Mutating a minibinder against an Enterobacteriaceae zinc-ribbon protein

The target is a zinc-ribbon domain-containing protein from Enterobacteriaceae.

Target sequence: MRMLKCHLANNREGHFVTADEAMSEPGQVWSCASCGCRLVLHAGSSGDPAWFEHDQRSVAQHVLMNCAWLDPEVKAEARHRKLRSIIGGLDAPVTVRSWYCVWCGDHYKGRKYCPRCETGIYSIEDTDAGNP

Starting binder sequence: SIPATIEQVRQLLERLPEAVERMRGLSRRVYRELSRHADRLSKILERVERGEFGPRNARRVLALLIRILSEFIAARTPEEMERAFEELNQ

A model of the two together, with the target as the first chain:
């Protein structure tokens, strides 16, 4: 399955790292920040930056189908095969979460929906990581 | 790698106008909404390029942009685009 090159990963502790930073820590375990797939680090060459490859044999295909780094053409092709909704009303009660909207800069709590922008599309979860 | 991810986002952004134009003749509401998102996504990338986010947030913002753009580029019909809007709100 064709994936876009990935230049970002989570390390074992769940922190974001770049592929260049990962080159300094060989032998660590890297995972995709979107789908959690194990990543294989590749050194850059001839002006190409270092990058992460999805180890596709380590996860079920549907995990990759929901990944942000899935090639959009692959995602578009899959829709021709009649995708089904999987979320059919099995939601648990909403847990109060903290959000940061990257468009307007507001912080808010509750469901993923920025009151000022009237959308949750530009929101990332406010983690208790301290320094941004 | 941040520069490489910025370039990846820029390449995805260059594919978005085709997706926007595809909606023009199919649904006025989806076309308008997608056009608004396209403008905002471009401006968010410019803010990343200017260093307006801290290093940790810049990485998270870039990952968000890739997810949004991949969903928008993949959607071929107004119905698929509405589903993308819904999924991105979850």
């Amino acid at each position: 399955m064709r994936m876009l090159k990935c230049h970002l990963a989570n390390n074992r502790e769940g922190h974001f790292v770049t592929a260049d930073e990962a080159m300094s820590e060989p032998g660590q375990v890297w995972s995709c920040a979107s789908c959690g797939c194990r990543l294989v680090l590749h050194a850059g060459s001839s002006g190409d930056p270092a990058w992460f490859e999805h180890d596709q044999r380590s996860v079920a295909q549907h995990v990759l189908m929901n990944c942000a780094w899935l090639d959009p053409e692959v995602k578009a092709e899959a829709r021709h095969r009649k995708l089904r909704s999987i979320i059919g009303g099995l939601d648990a009660p909403v847990t109060v979460r903290s959000w940061y909207c990257v468009w307007c800069g507001d912080h808010y709590k509750g469901r993923k929906y920025c009151p000022r922008c009237e959308t949750g599309i530009y929101s990332i979860e406010d983690t208790d990581a301290g320094n941004p | 790698s941040i520069p490489a991810t910025i370039e990846q986002v820029r390449q995805l952004l260059e594919r978005l106008p085709e997706a926007v134009e595809r909606m023009r003749g199919l649904s006025r509401r989806v076309y308008r909404e997608l056009s608004r998102h396209a403008d905002r996504l471009s401006k968010i990338l410019e803010r990343v390029e200017r260093g307006e986010f801290g290093p940790r947030n810049a990485r998270r913002v870039l990952a968000l942009l890739i997810r949004i753009l991949s969903e928008f580029i993949a959607a071929r019909t107004p119905e698929e685009m509405e589903r993308a809007f819904e999924e991105l709100n979850q």

All structures and binding outcomes described here are computational predictions, and none has been measured.

The first variant carries S70R. On this prediction, the mutation would make binding about the same as for the starting design, which serves as the reference until a variant improves on it. In binder helix 3, S70 hydrogen bonds to the backbone of target A68, whereas arginine finds no lasting partner. The binder shifts, and its I2 and A4 lose their packing against the target. These losses have little net effect, and the mutation is not kept.

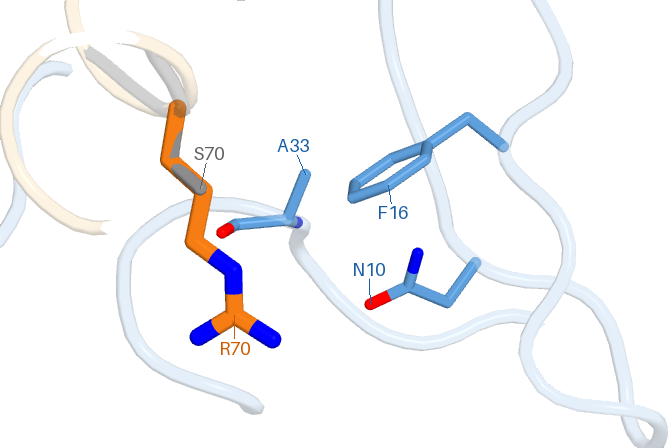
S70R with target N10, F16 and A33 in blue, the old side chain in gray and the new in orange, the old binder superimposed on the new pose. Throughout, dashed lines are the polar contacts of just the one model drawn; the description keeps to bonds found in a majority of the models.

Predicted affinity after L12M/R40K stands above that of the reference. Position 12, in binder helix 1, trades target L4 for F16, while K40 in helix 2 lies against target W103 and Y122 as arginine did. The binder repositions, bringing its Q8 and R15 to target F16 as well. Closer engagement of this aromatic residue may help, but the variant cannot separate the two mutations. Both enter the reference.

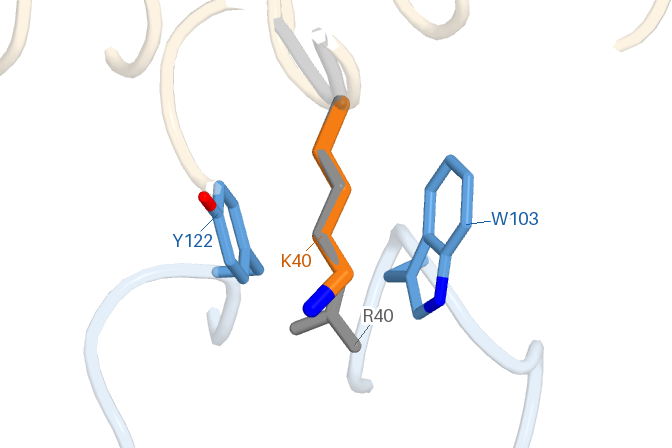
R40K with target W103 and Y122, the old binder superimposed on the new pose.

Introduced into this binder, Q8R is a neutral change for predicted binding. Glutamine in helix 1 already touches target F16 and hydrogen bonds to the backbone of A33. Arginine does the same and adds packing against A33, while binder Q11 reaches F16. The added contacts bring no clear benefit, so Q8 stays.

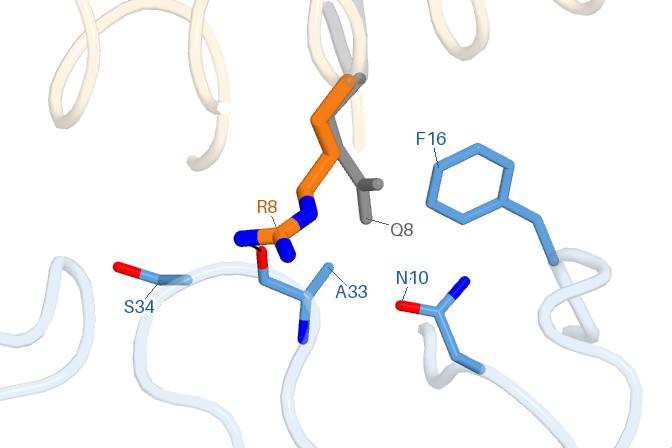
Q8R with target N10, F16, A33 and S34.

The modelled complex with the binder bearing K40R is likely looser than with the reference. Either side chain packs against target W103 and Y122, but with arginine the binder moves and its Q8 and M12 leave target F16. This reversal isolates position 40 and supports lysine, which is retained. The smaller side chain may permit an orientation that better suits helix 1.

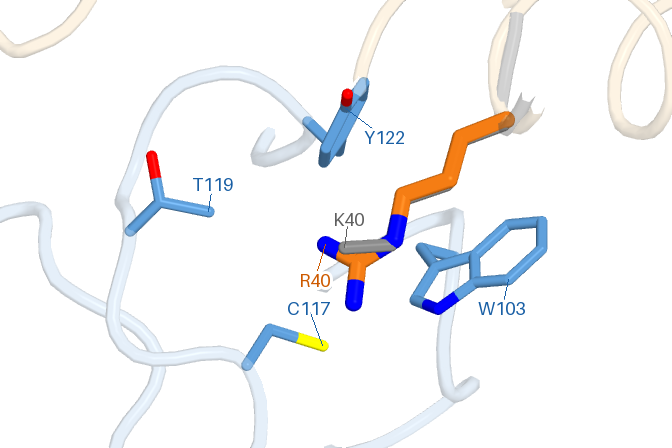
K40R with target W103, C117, T119 and Y122, the old binder superimposed on the new pose.

On this prediction, R67F would make binding much weaker. R67 in binder helix 3 rests against target W69, whereas phenylalanine only grazes target A68 in a shifted complex. A long, flexible, positively charged side chain can lie favorably along a tryptophan ring, and a rigid phenyl group may be unable to take its place. The reference keeps R67.

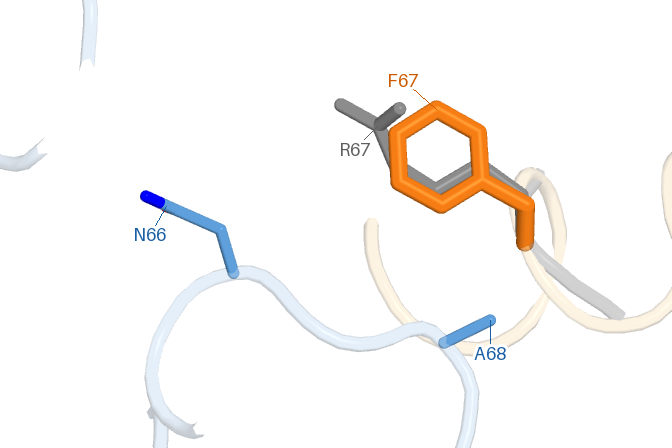
R67F with target N66 and A68, the old binder superimposed on the new pose.

Computed affinity after N89K stands above that of the reference. At the end of binder helix 4, asparagine hydrogen bonds to target T119 and to the backbone of G120 and I121. Lysine gives up these bonds and simply packs against I121, while binder L64 loses touch with target V102. The contacts do not explain the gain, but N89K is carried forward.

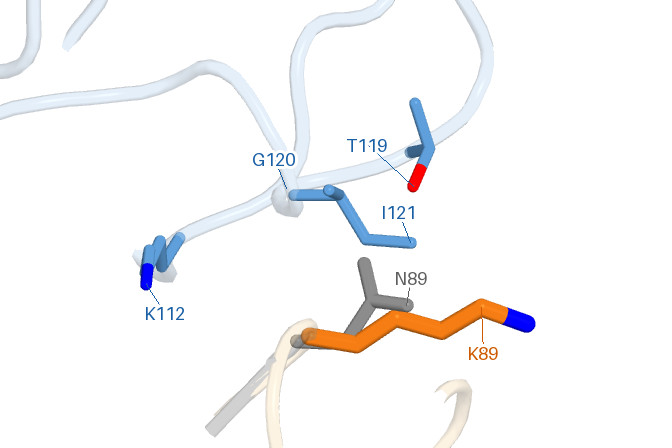
N89K with target K112, T119, G120 and I121.

Introduced into this binder, K43W is a large setback for predicted binding. Position 43 in helix 2 touches target W103 both before and after. However, binder R47 loses its hydrogen bond to the W103 backbone, binder Q8 its bond to target N10, and binder I66 its contact with target W69. The bulky indole may disturb the fit well beyond its own site. K43 is retained.

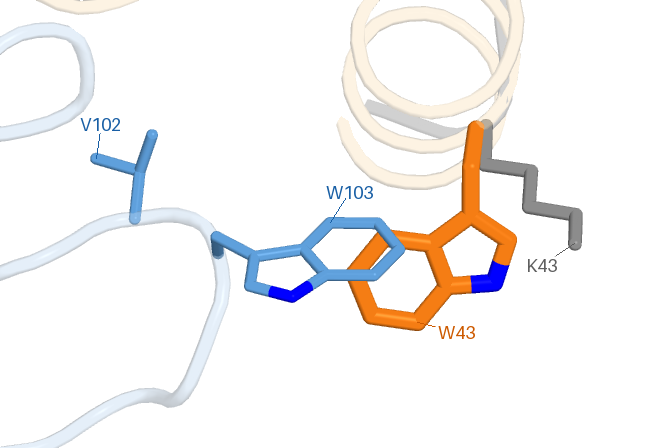
K43W with target V102 and W103.

With K89 now in place, the modelled complex bearing Q8R is likely tighter than that of the reference. Arginine again preserves the contact with target F16 and the bond to the A33 backbone, and adds packing against A33, although it lacks glutamine's hydrogen bond to target N10. The same mutation was neutral before N89K, so its effect appears to depend on the background, for reasons the contacts leave unclear. R8 joins the reference.

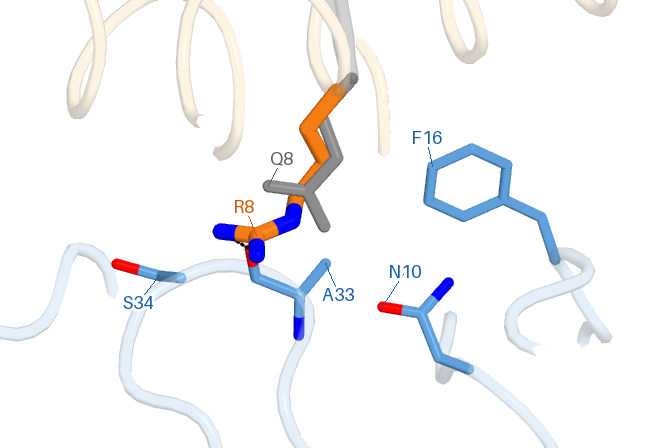
Q8R with target N10, F16, A33 and S34.

On this prediction, Q90D would leave binding essentially unchanged. The binder's terminal glutamine only brushes target K112, while aspartate hydrogen bonds to it through its own backbone. Such a bond needs no particular side chain, and no salt bridge appears despite the opposite charges. The mutation is set aside.

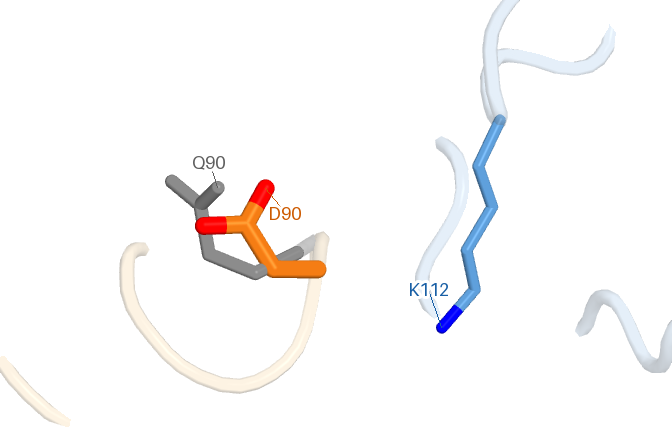
Q90D with target K112.

Predicted affinity after R76L/L88R falls far below that of the reference. R76, in a binder loop, forms a salt bridge with target D20, and L88 in helix 4 packs against target I121 while its backbone bonds to K112. The variant cannot be placed reliably on the target, so its contacts are unknown. Removing the salt bridge or putting a charge beside nonpolar I121 could each be responsible. Neither mutation is kept.

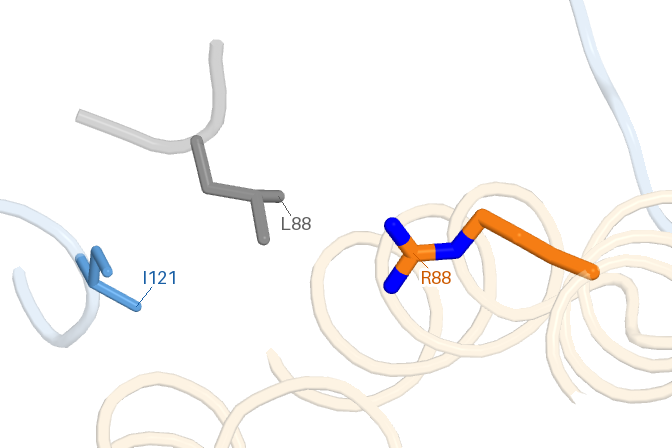
L88R with target I121, the variant superimposed on the earlier design's pose.

Introduced together, R8I/S70V are a severe setback for predicted binding. In the reference, binder R8 engages target F16 and A33, and binder S70 sits against target L8 and W69. No dependable arrangement emerges for the variant. Isoleucine cannot supply arginine's side-chain hydrogen bond, and both new residues are beta-branched, which can fit awkwardly in a helix. The cause remains unresolved, and the pair is dropped.

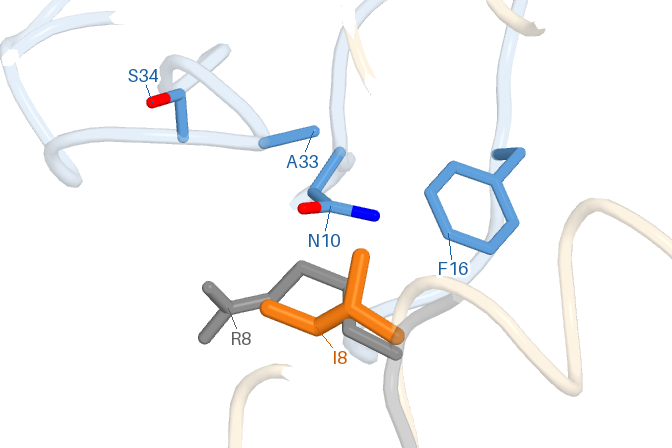
R8I with target N10, F16, A33 and S34, the variant superimposed on the earlier design's pose.

The modelled complex with the binder bearing R8V/K40I is likely much looser than with the reference. Valine hardly reaches target A33 and loses both the bond to its backbone and the packing against F16. Isoleucine still meets target W103 and Y122. Elsewhere, binder R15, R67 and R76 lose interactions with target F16, W69 and D20, respectively. Shortening residue 8 is a plausible cause, though K40I may contribute, and neither is adopted.

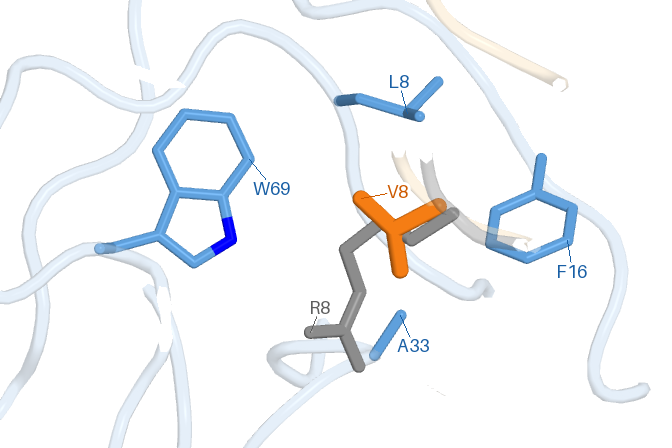
R8V with target L8, F16, A33 and W69, the old binder superimposed on the new pose.

On this prediction, K89Q would make no appreciable difference to binding. Glutamine maintains lysine's contact with target I121 and also touches G120. This suggests that a positive charge is not essential at binder position 89. The reference is unchanged.

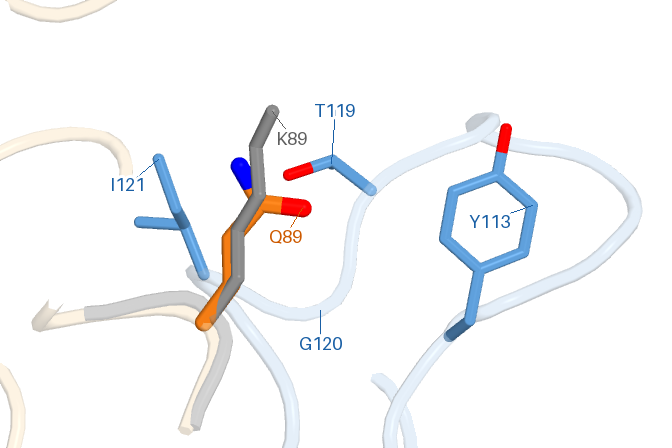
K89Q with target Y113, T119, G120 and I121.

Expected affinity after R67V stands far below that of the reference. Valine still touches target W69 and adds A68, while the neighboring binder I66 loses target S34. Contact with W69 alone therefore seems insufficient. Since an aromatic and a small aliphatic replacement both fare badly, arginine's reach or charge probably matters, and R67 stays.

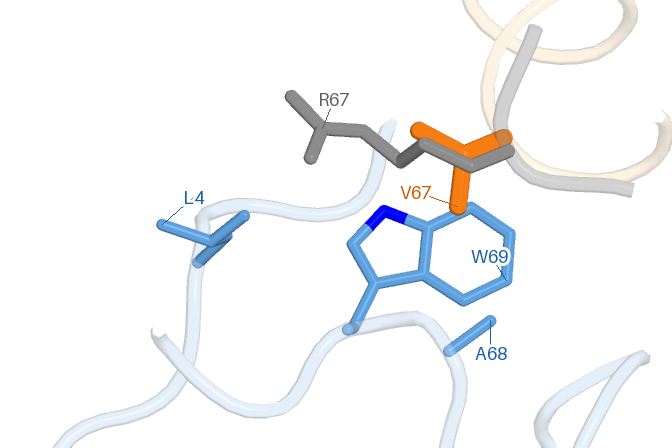
R67V with target L4, A68 and W69.

Introduced into binder helix 2, H37M/R47V is a major setback for predicted binding. H37 packs against and hydrogen bonds to target Y122, and R47 lies against target W103 while bonding to the backbone of V102 and W103. The variant's position on the target is too uncertain to assign contacts. Its nonpolar side chains could not reproduce those bonds, which may explain the loss, although the share of each mutation is unknown. Both are discarded.

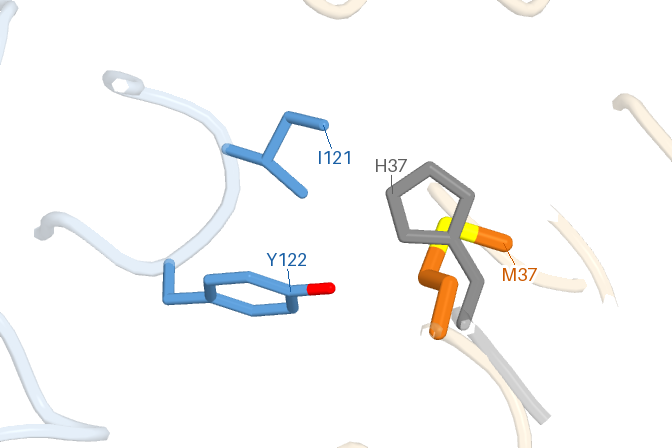
H37M with target I121 and Y122.

The modelled complex with the binder bearing L88S is likely about as tight as with the reference. Serine still touches target I121, but the backbone bond from position 88 to target K112 disappears. Binder Q90 now bonds to K112 through its backbone and binder H37 reaches I121, which may compensate. A large hydrophobic residue thus seems dispensable here, though the reference keeps L88.

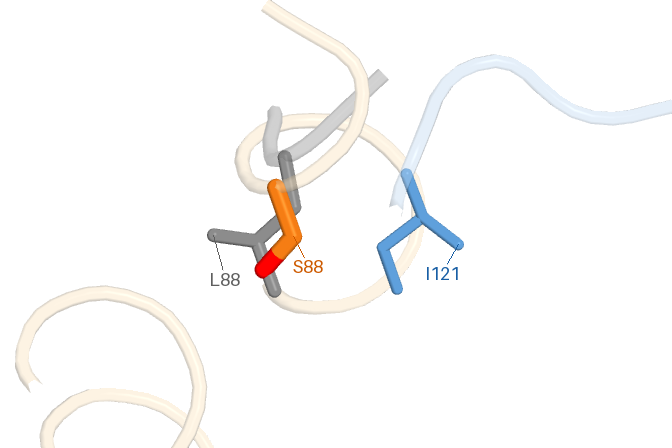
L88S with target I121.

On this prediction, M12L/K89N would make binding stronger. Binder L12 packs against target L8 as well as F16, and N89 recovers its hydrogen bonds to target T119 and the backbone of G120 and I121. In helix 3, binder E71 gains packing and a backbone bond at target H7, and binder R67 picks up target A68 as binder A63 loses it. Lysine was earlier preferred to asparagine at position 89, so either leucine supplies the gain or the background has changed that preference. Both mutations are kept.

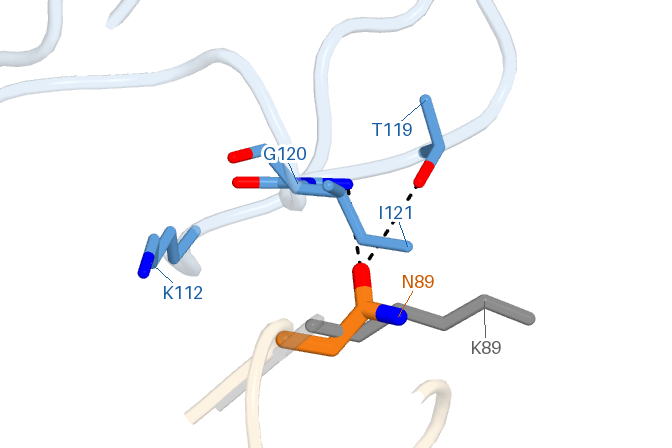
K89N with target K112, T119, G120 and I121.

This variant is the best design overall: SIPATIERVRQLLERLPEAVERMRGLSRRVYRELSRHADKLSKILERVERGEFGPRNARRVLALLIRILSEFIAARTPEEMERAFEELNQ

Because positions 12 and 89 have returned to their original residues, it differs from the start only by Q8R/R40K. Its predicted binding is nevertheless far better, and its interface is modelled with confidence.

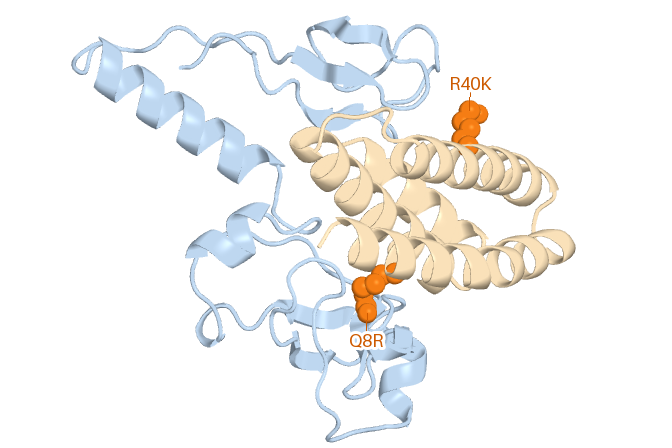
The whole final complex, with the target in pale blue, the binder in pale orange and the side chains that differ from the start as orange spheres.

Against this target, the predictions favor a binder that meets aromatic residues with long polar side chains and hydrogen bonds to the nearby backbone. Helix 2 covers target V102, W103 and Y122 with nonpolar L41 and I44, accompanied by H37, K40, K43 and R47, and lysine is preferred to arginine at position 40. Helix 1 engages target F16 through R8, L12 and R15, the arginines also reaching the target backbone. Helix 3 adds hydrophobic packing from V61, L64 and I68, and its R67 beside target W69 is strongly favored. In the model, binder R76 pairs with target D20, while positions 88 to 90 accept several polar substitutions.

The predictions argue against phenylalanine or valine at binder position 67 and tryptophan at 43. They also disfavor R8I/S70V, R8V/K40I, H37M/R47V and R76L/L88R, although only as pairs. Every one of these large predicted losses involves replacing an interface arginine or lysine with a hydrophobic residue, making that the main exchange to avoid.